# Mutating a minibinder against a Nocardia L,D-transpeptidase

A tyrosine in the target's last strand sat where two parts of a 63-residue minibinder met: a helix leaned on it while a strand paired with its backbone. The target was an L,D-transpeptidase family protein from Nocardia beijingensis.

Target sequence: MSREAHEGAAYTPEGTFALTEGFGRLPHAEAKLPYLAVDPSNNWWWVSDTESPLYNQRYRCAEGECPFDTTVSENLGRTDPQYNYALVIDYNRFPVVPKRGSAFFVHVEAGRPTAGCVAVGDDVMRTLLATLEPSRKPVIGMYAV

Starting binder: MSVEEVFEKLKKESRKNLEKIDDLPEGELDFSREIDIDNFRVELGLMKKGGRKILIALLQEKN

A model of the two together, with the target as the first chain:
Amino acid sequence: MSREAHEGAAYTPEGTFALTEGFGRLPHAEAKLPYLAVDPSNNWWWVSDTESPLYNQRYRCAEGECPFDTTVSENLGRTDPQYNYALVIDYNRFPVVPKRGSAFFVHVEAGRPTAGCVAVGDDVMRTLLATLEPSRKPVIGMYAV
Amino acid sequence: MSVEEVFEKLKKESRKNLEKIDDLPEGELDFSREIDIDNFRVELGLMKKGGRKILIALLQEKN
Repeated sequence: MSREAHEGAAYTPEGTFALTEGFGRLPHAEAKLPYLAVDPSNNWWWVSDTESPLYNQRYRCAEGECPFDTTVSENLGRTDPQYNYALVIDYNRFPVVPKRGSAFFVHVEAGRPTAGCVAVGDDVMRTLLATLEPSRKPVIGMYAV
Repeated sequence: MSVEEVFEKLKKESRKNLEKIDDLPEGELDFSREIDIDNFRVELGLMKKGGRKILIALLQEKN
């Protein structure tokens, strides 16, 4: 595991990172973090185009109107079931450095490993979203042992 | 304790339990413990990824 992930590498970043927002394809009325509803019709993207000033940020645009390469980015509402509930891991976010890695989430597991992300059960994700809150400064630590 | 001190403690404890994740598929997380340390609530798990064993812990202040 690398302390700094590189774009296109299958690494989980090592360190402690803030958990400041979530998103999901399914509603979560009890979420205590800011929670962005996503679905195929609202076109919220997570941008992984390393040449874009929007790299490693969310952005809303219809696919033909996006100011970034959509072939390497994620339309968040299209990933079923992994993005039914998700938390953003604030690696390479404040500030963003191009090519240092993007789109690191804790999300619902679908029986397959994913690069750089942390997958947990649906019930665990729902509980995390209901219990983590900004005033308590939630973080995730990821460390090789 | 600081967040950093909590994670150092958790890393030391996780090294004692490395064999417990041998049944997990690659990349799946097993959150096995909810514990309190000082003023923090901790969700603690271990993950196997890329031939490595990784501590994953979610931590927030209790108050």

All structures and effects on binding were computed, not measured, with each outcome reflecting a model's assessment of the interface.

Binder strand 3 ran along target residues R136 to V145, including that tyrosine, Y143. Each round mutated the template, the best design so far. Mutations always refer to the binder, and residues numbered above 63 belong to the target.

## Round 1: A57W, L58V, E61Q

These mutations ranked far worse than the start. V58 touched L132 but no longer reached target L19, W57 leaned on Y143, and Q61 preserved the R136 contacts. An underfilled hydrophobic pocket or excess bulk at position 57 may have been responsible.

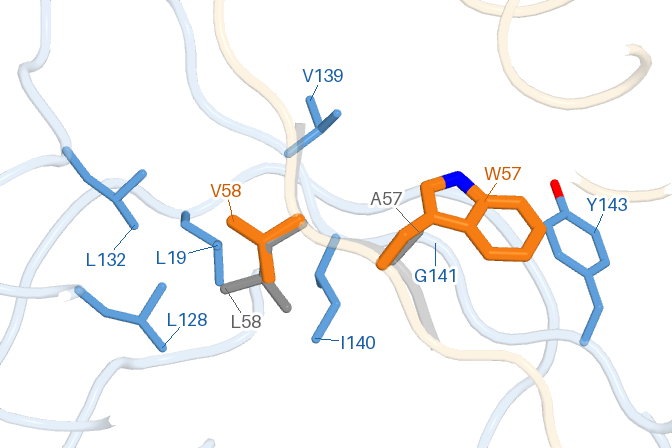
L58V and A57W, with old side chains gray, new ones orange, and target residues including L19, L128 and Y143 blue. These views use one predicted model apiece and draw its polar contacts as dashes; the text goes by what most predictions agree on, which may be fewer bonds.

## Round 2: E26Q, L29K

The pair was predicted to bind worse. Q26 only grazed P113, and K29 gave up leucine's packing against V118 and V120. The loop apparently loosened, though neither mutation could be blamed alone.

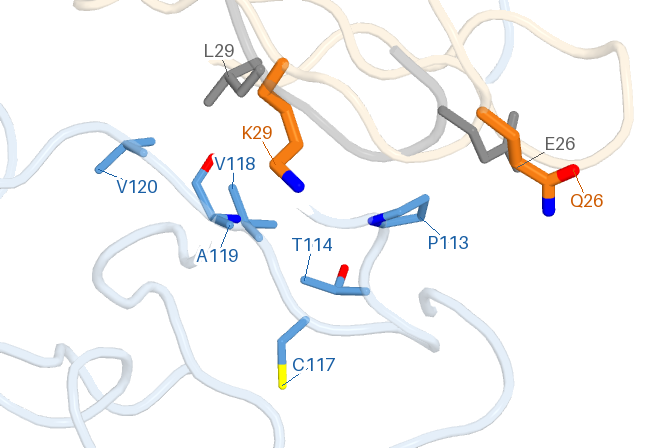
L29K and E26Q beside target P113, V118 and V120.

## Round 3: V3H, K53W

This combination ranked about level with the template and was not kept. H3 rested against V139, which valine had only brushed. W53 retained the backbone hydrogen bond to V145, an interaction that needs no particular side chain.

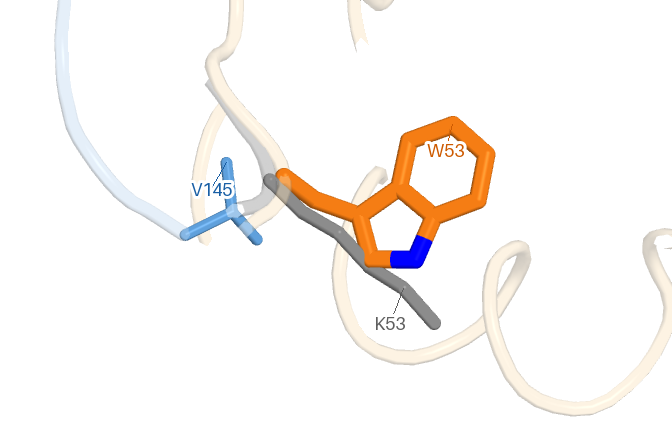
K53W beside target V145.

## Round 4: S14G, K62N

The design came out behind in the prediction. G14 lost serine's faint contact with V145, and N62 lost the backbone hydrogen bond to R136. Glycine may also have destabilized helix 1.

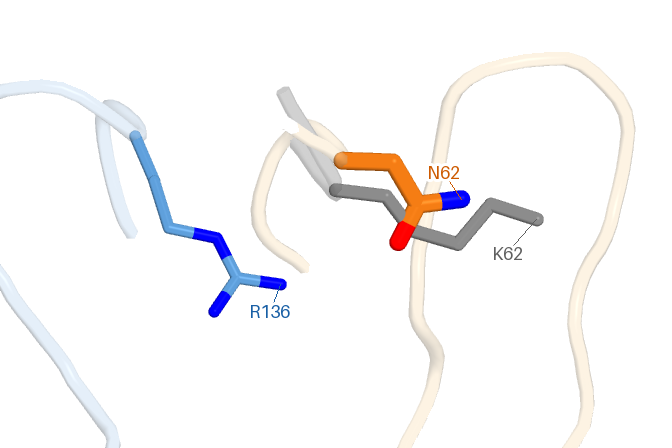
K62N near target R136.

## Round 5: A57R, L59I

Together these ranked far worse. A57 and L59 had paired with the backbone of G141 and V139, but the mutant could not be placed reliably, leaving no new contacts to explain the result.

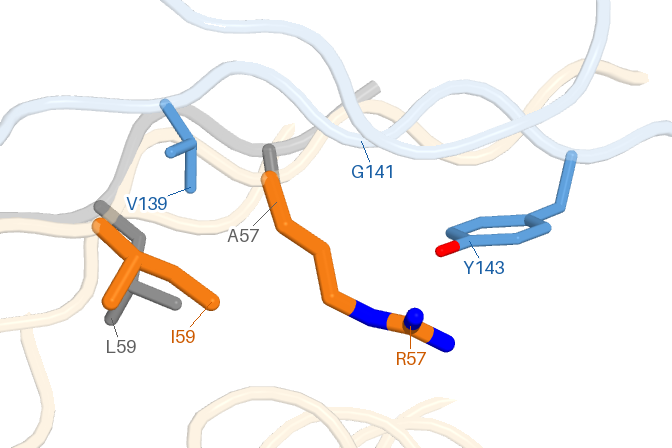
A57R and L59I with target V139, G141 and Y143.

## Round 6: L29K, E43S

These mutations were predicted to be harmless but no improvement, so the template stayed. K29 packed against V118 and A119 instead of V118 and V120, while position 43 still only skimmed L128. Lysine's hydrocarbon stem could apparently stand in for leucine, suggesting that L29K alone did not explain round 2.

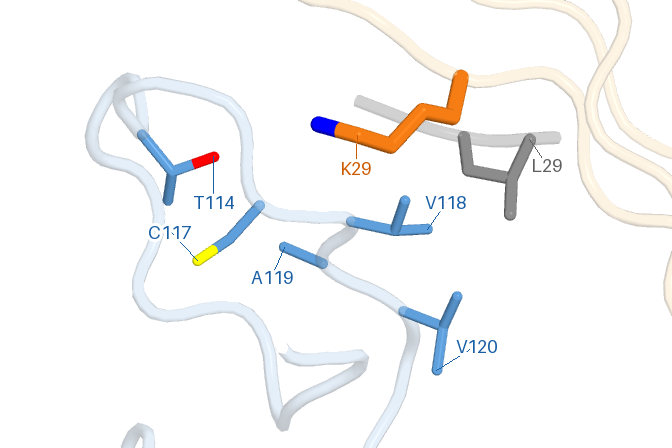
L29K beside target V118, A119 and V120.

## Round 7: E26D, L58F

The pair came out ahead in the prediction and was carried forward. F58 kept leucine's contacts with target L19, L128 and I140 and also reached V106, whereas the shorter D26 left P113. Fuller packing of the pocket by the aromatic ring was a plausible cause, although L58F was never tested alone.

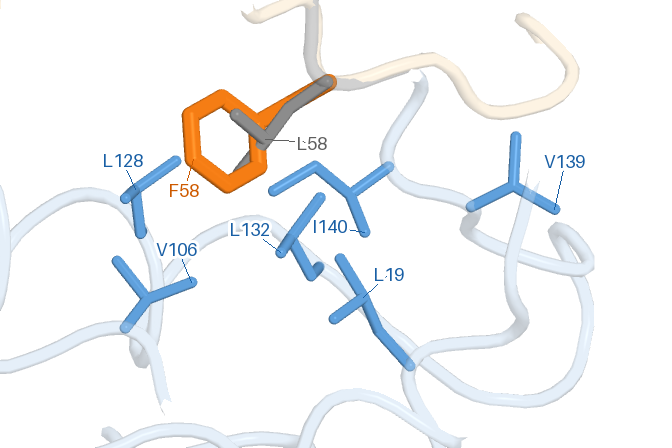
L58F among target L19, V106, L128 and I140.

## Round 8: F7Y, L59Q

This variant ranked worse than the new template. F7 had covered target T16, V139, G141 and Y143, but Y7 held only Y143. Q59 kept its V139 contacts. Both mutations added polarity around V139, which probably suited hydrocarbon better.

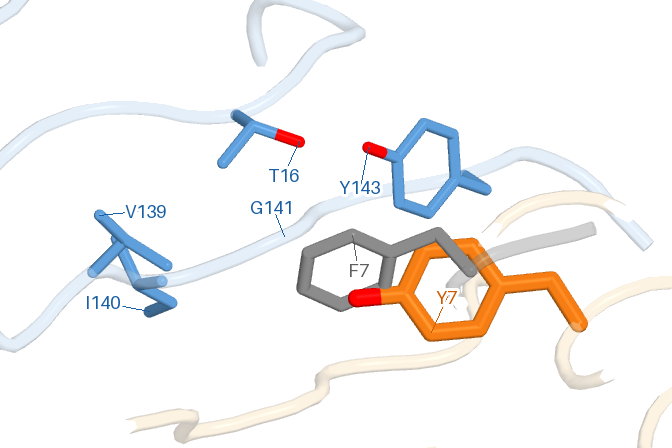
F7Y with target T16, V139 and Y143.

## Round 9: K11L, L29F

The combination was predicted to be harmful. L11 retained Y143 but lost V145. F29 lost both the V120 packing and the backbone hydrogen bond to A119 that leucine made in this template, perhaps because the ring fitted the loop poorly.

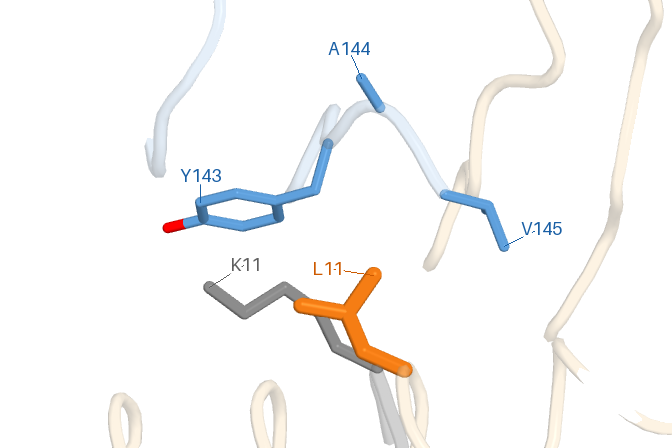
K11L near target Y143, A144 and V145.

## Round 10: R52Y, F58Q, L59K

The design was predicted to bind far worse. Its pose changed, with Q58 and K59 taking over the contacts around R136 formerly made by binder Q60 and E61. Y52 exchanged a salt bridge with target E14 for contacts around target T12 and Y143. The strand may have slipped to avoid burying polar groups.

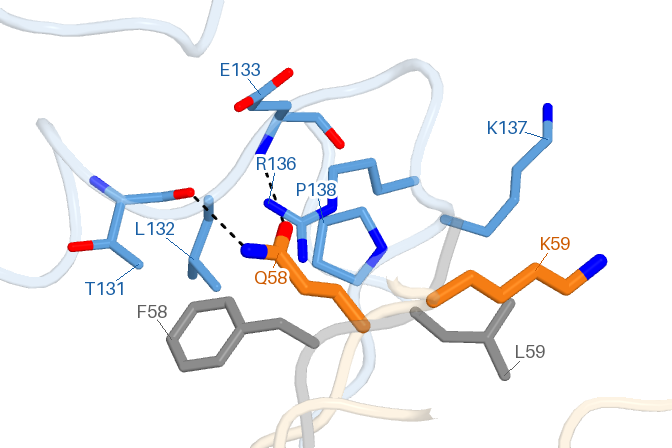
F58Q and L59K near target L132, R136 and P138, with the old binder laid onto the new pose.

## Round 11: V3T, G27L, Q60I

These mutations fell far behind in the prediction. I60 still touched R136 and P138, but its nonpolar side chain could not reproduce glutamine's hydrogen bonds to the T131 and E133 backbone. L27 lost glycine's backbone pairing with A119, and T3 lost only marginal contacts. The missing hydrogen bonds seemed the likeliest cost.

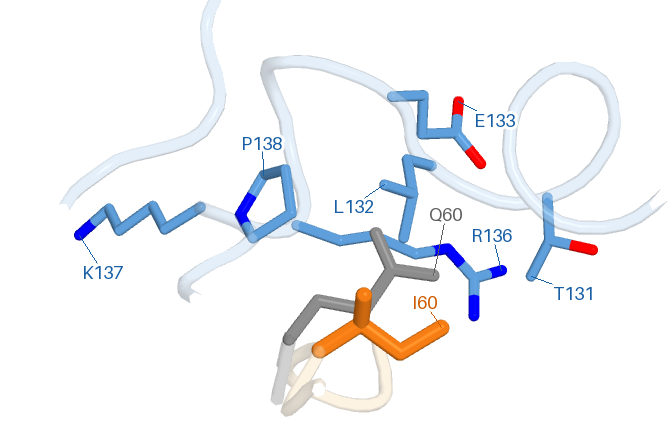
Q60I beside target T131, E133, R136 and P138.

## Round 12: S14Y, L29Y, N63Y

The three tyrosines ranked worse. Y14 made no stable contact, and position 63 remained at the fringe of R136. Y29 lost A119 and V120 as F29 had, again suggesting that a ring did not suit this position.

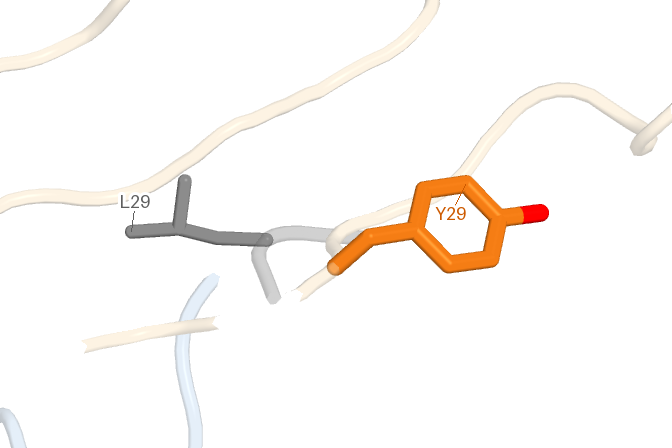
L29Y, with the old binder laid onto the new pose and no target residue close enough to draw.

## Round 13: R15L, F31Q, L59F

This set was predicted to be very harmful. Q31 abandoned the hydrophobic contact with V124, while position 15 still only brushed V145. F59 stayed on V139, but binder F7 lost target T16 and V139, possibly crowded out by the new ring.

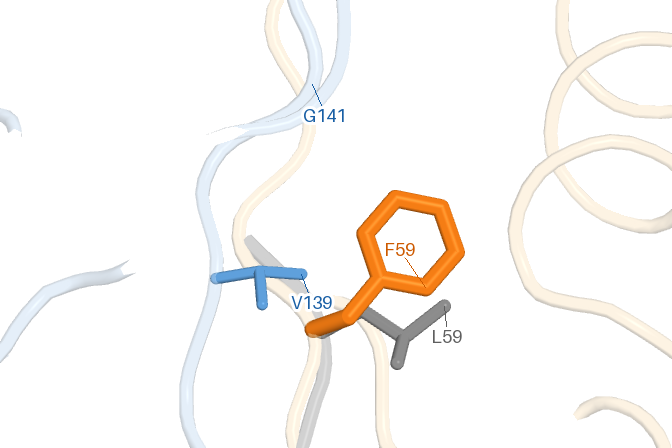
L59F beside target V139 and G141.

## Round 14: S14I, K53L, E61D

The variant was predicted to bind worse. L53 paired with Y143 instead of V145, D61 lost its hydrogen bonds to R136, and I14 made no lasting contact. Changes at both ends of strand 3 suggested a shifted register.

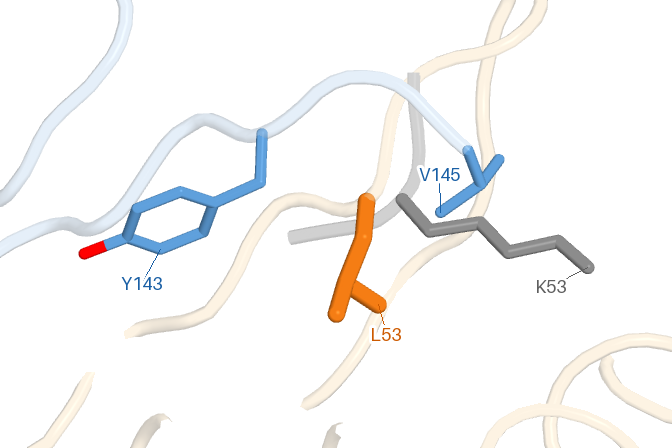
K53L near target Y143 and V145, with the old binder laid onto the new pose.

## Round 15: K11R, E28R

The two arginines ranked better and entered the template. Binder E28 had sat close to the similarly negative E109, and R28 replaced that likely repulsion with a salt bridge. R11 kept Y143 and exchanged V145 for A144. Charge complementarity offered a simple explanation, though either mutation could have contributed.

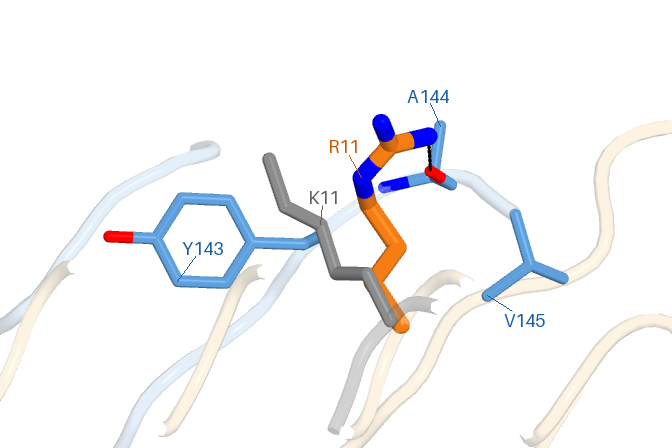
K11R with target Y143, A144 and V145.

## Round 16: E43N, K49R, I54L

This combination was predicted to be helpful, and all three mutations were kept. K49 had hydrogen-bonded to T114 and A115. R49 bonded to target T12, T114 and the C117 backbone, and packed against target Y11, T12 and G116. Arginine's broad guanidinium group can bridge several acceptors, which may explain the gain. The other positions shed contacts: N43 lost its faint ones, and L54 kept Y143 but left target T12 and M142.

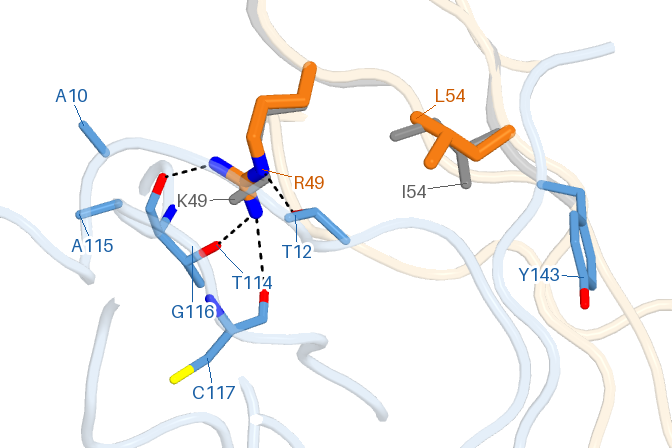
K49R and I54L among target T12, T114, C117 and Y143.

## Round 17: F31M, A57F

The pair came out behind the updated template in the prediction. M31 kept V124 and added L128, while F57 settled onto G141 and Y143. However, binder F7 lost target T16, V139 and G141, suggesting that the new ring competed with it for space.

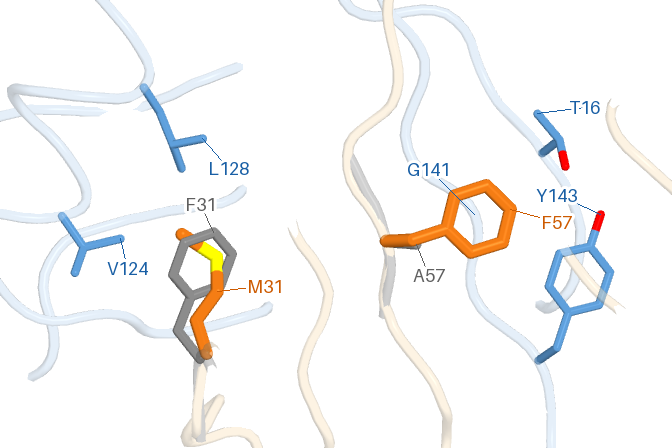
A57F and F31M with target V124, L128, G141 and Y143.

## Round 18: D26V, R49V, L54Y

These mutations ranked far worse. V49 lost arginine's hydrogen-bond network, and V26 traded backbone pairing with T114 for packing against P113. Y54 gained contacts with target T12 and A144, apparently too little to compensate.

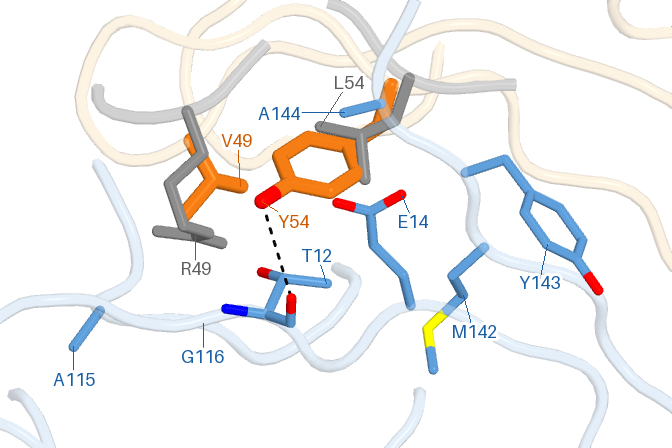
R49V and L54Y near target T12, G116, Y143 and A144.

## Round 19: L18V, L46F

The design was predicted to bind worse. The shorter V18 scarcely reached V145, and F46 lost leucine's slight contact with it. These small interface changes did not clearly explain the result.

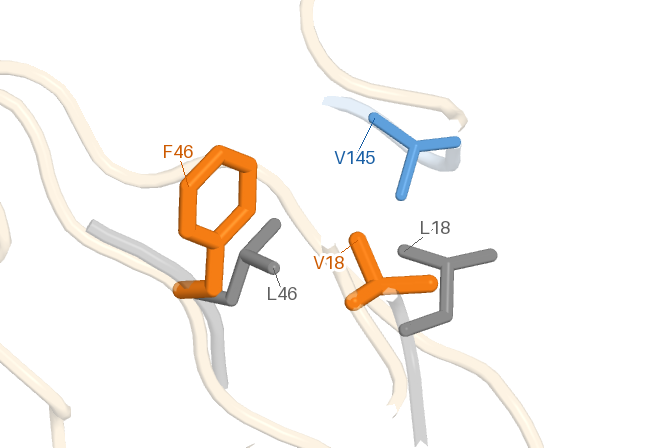
L18V and L46F near target V145.

## The resulting design

The best design came from round 16 and carried K11R, E26D, E28R, E43N, K49R, I54L and L58F. It ranked far better than the start, with a confidently predicted interface.

Final binder: MSVEEVFEKLRKESRKNLEKIDDLPDGRLDFSREIDIDNFRVNLGLMKRGGRKLLIAFLQEKN

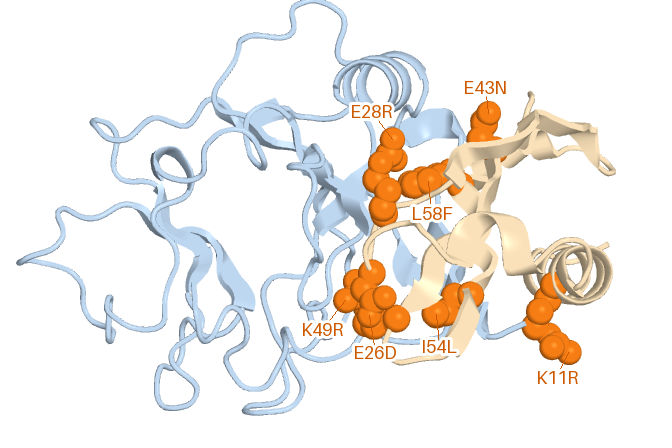
The final complex, with the target pale blue, the binder pale orange and the mutated side chains as orange spheres.

## What this target wants from a binder

The predictions favored a strand paired in register with target R136 to V145. Along it, they preferred an aromatic F58 in the pocket of target L19, V106, L128 and I140, a hydrogen-bonding Q60, and a small A57 with an aliphatic L59, which seemed to leave room for binder F7.

Around that strand, they favored arginine at binder position 49 for the polar groups near target T12 and T114, at 28 beside acidic E109, and at 11 against Y143. Binder G27 and L29 paired with A119, while hydrophobic L18 and F31 covered V145 and V124.

Designs ranked worse with bulk at binder position 57, rings at 29, polar groups at 7, 58 or 59, or aliphatic replacements at 49 or 60. Because mutations always came in groups, each single-position preference remained an inference.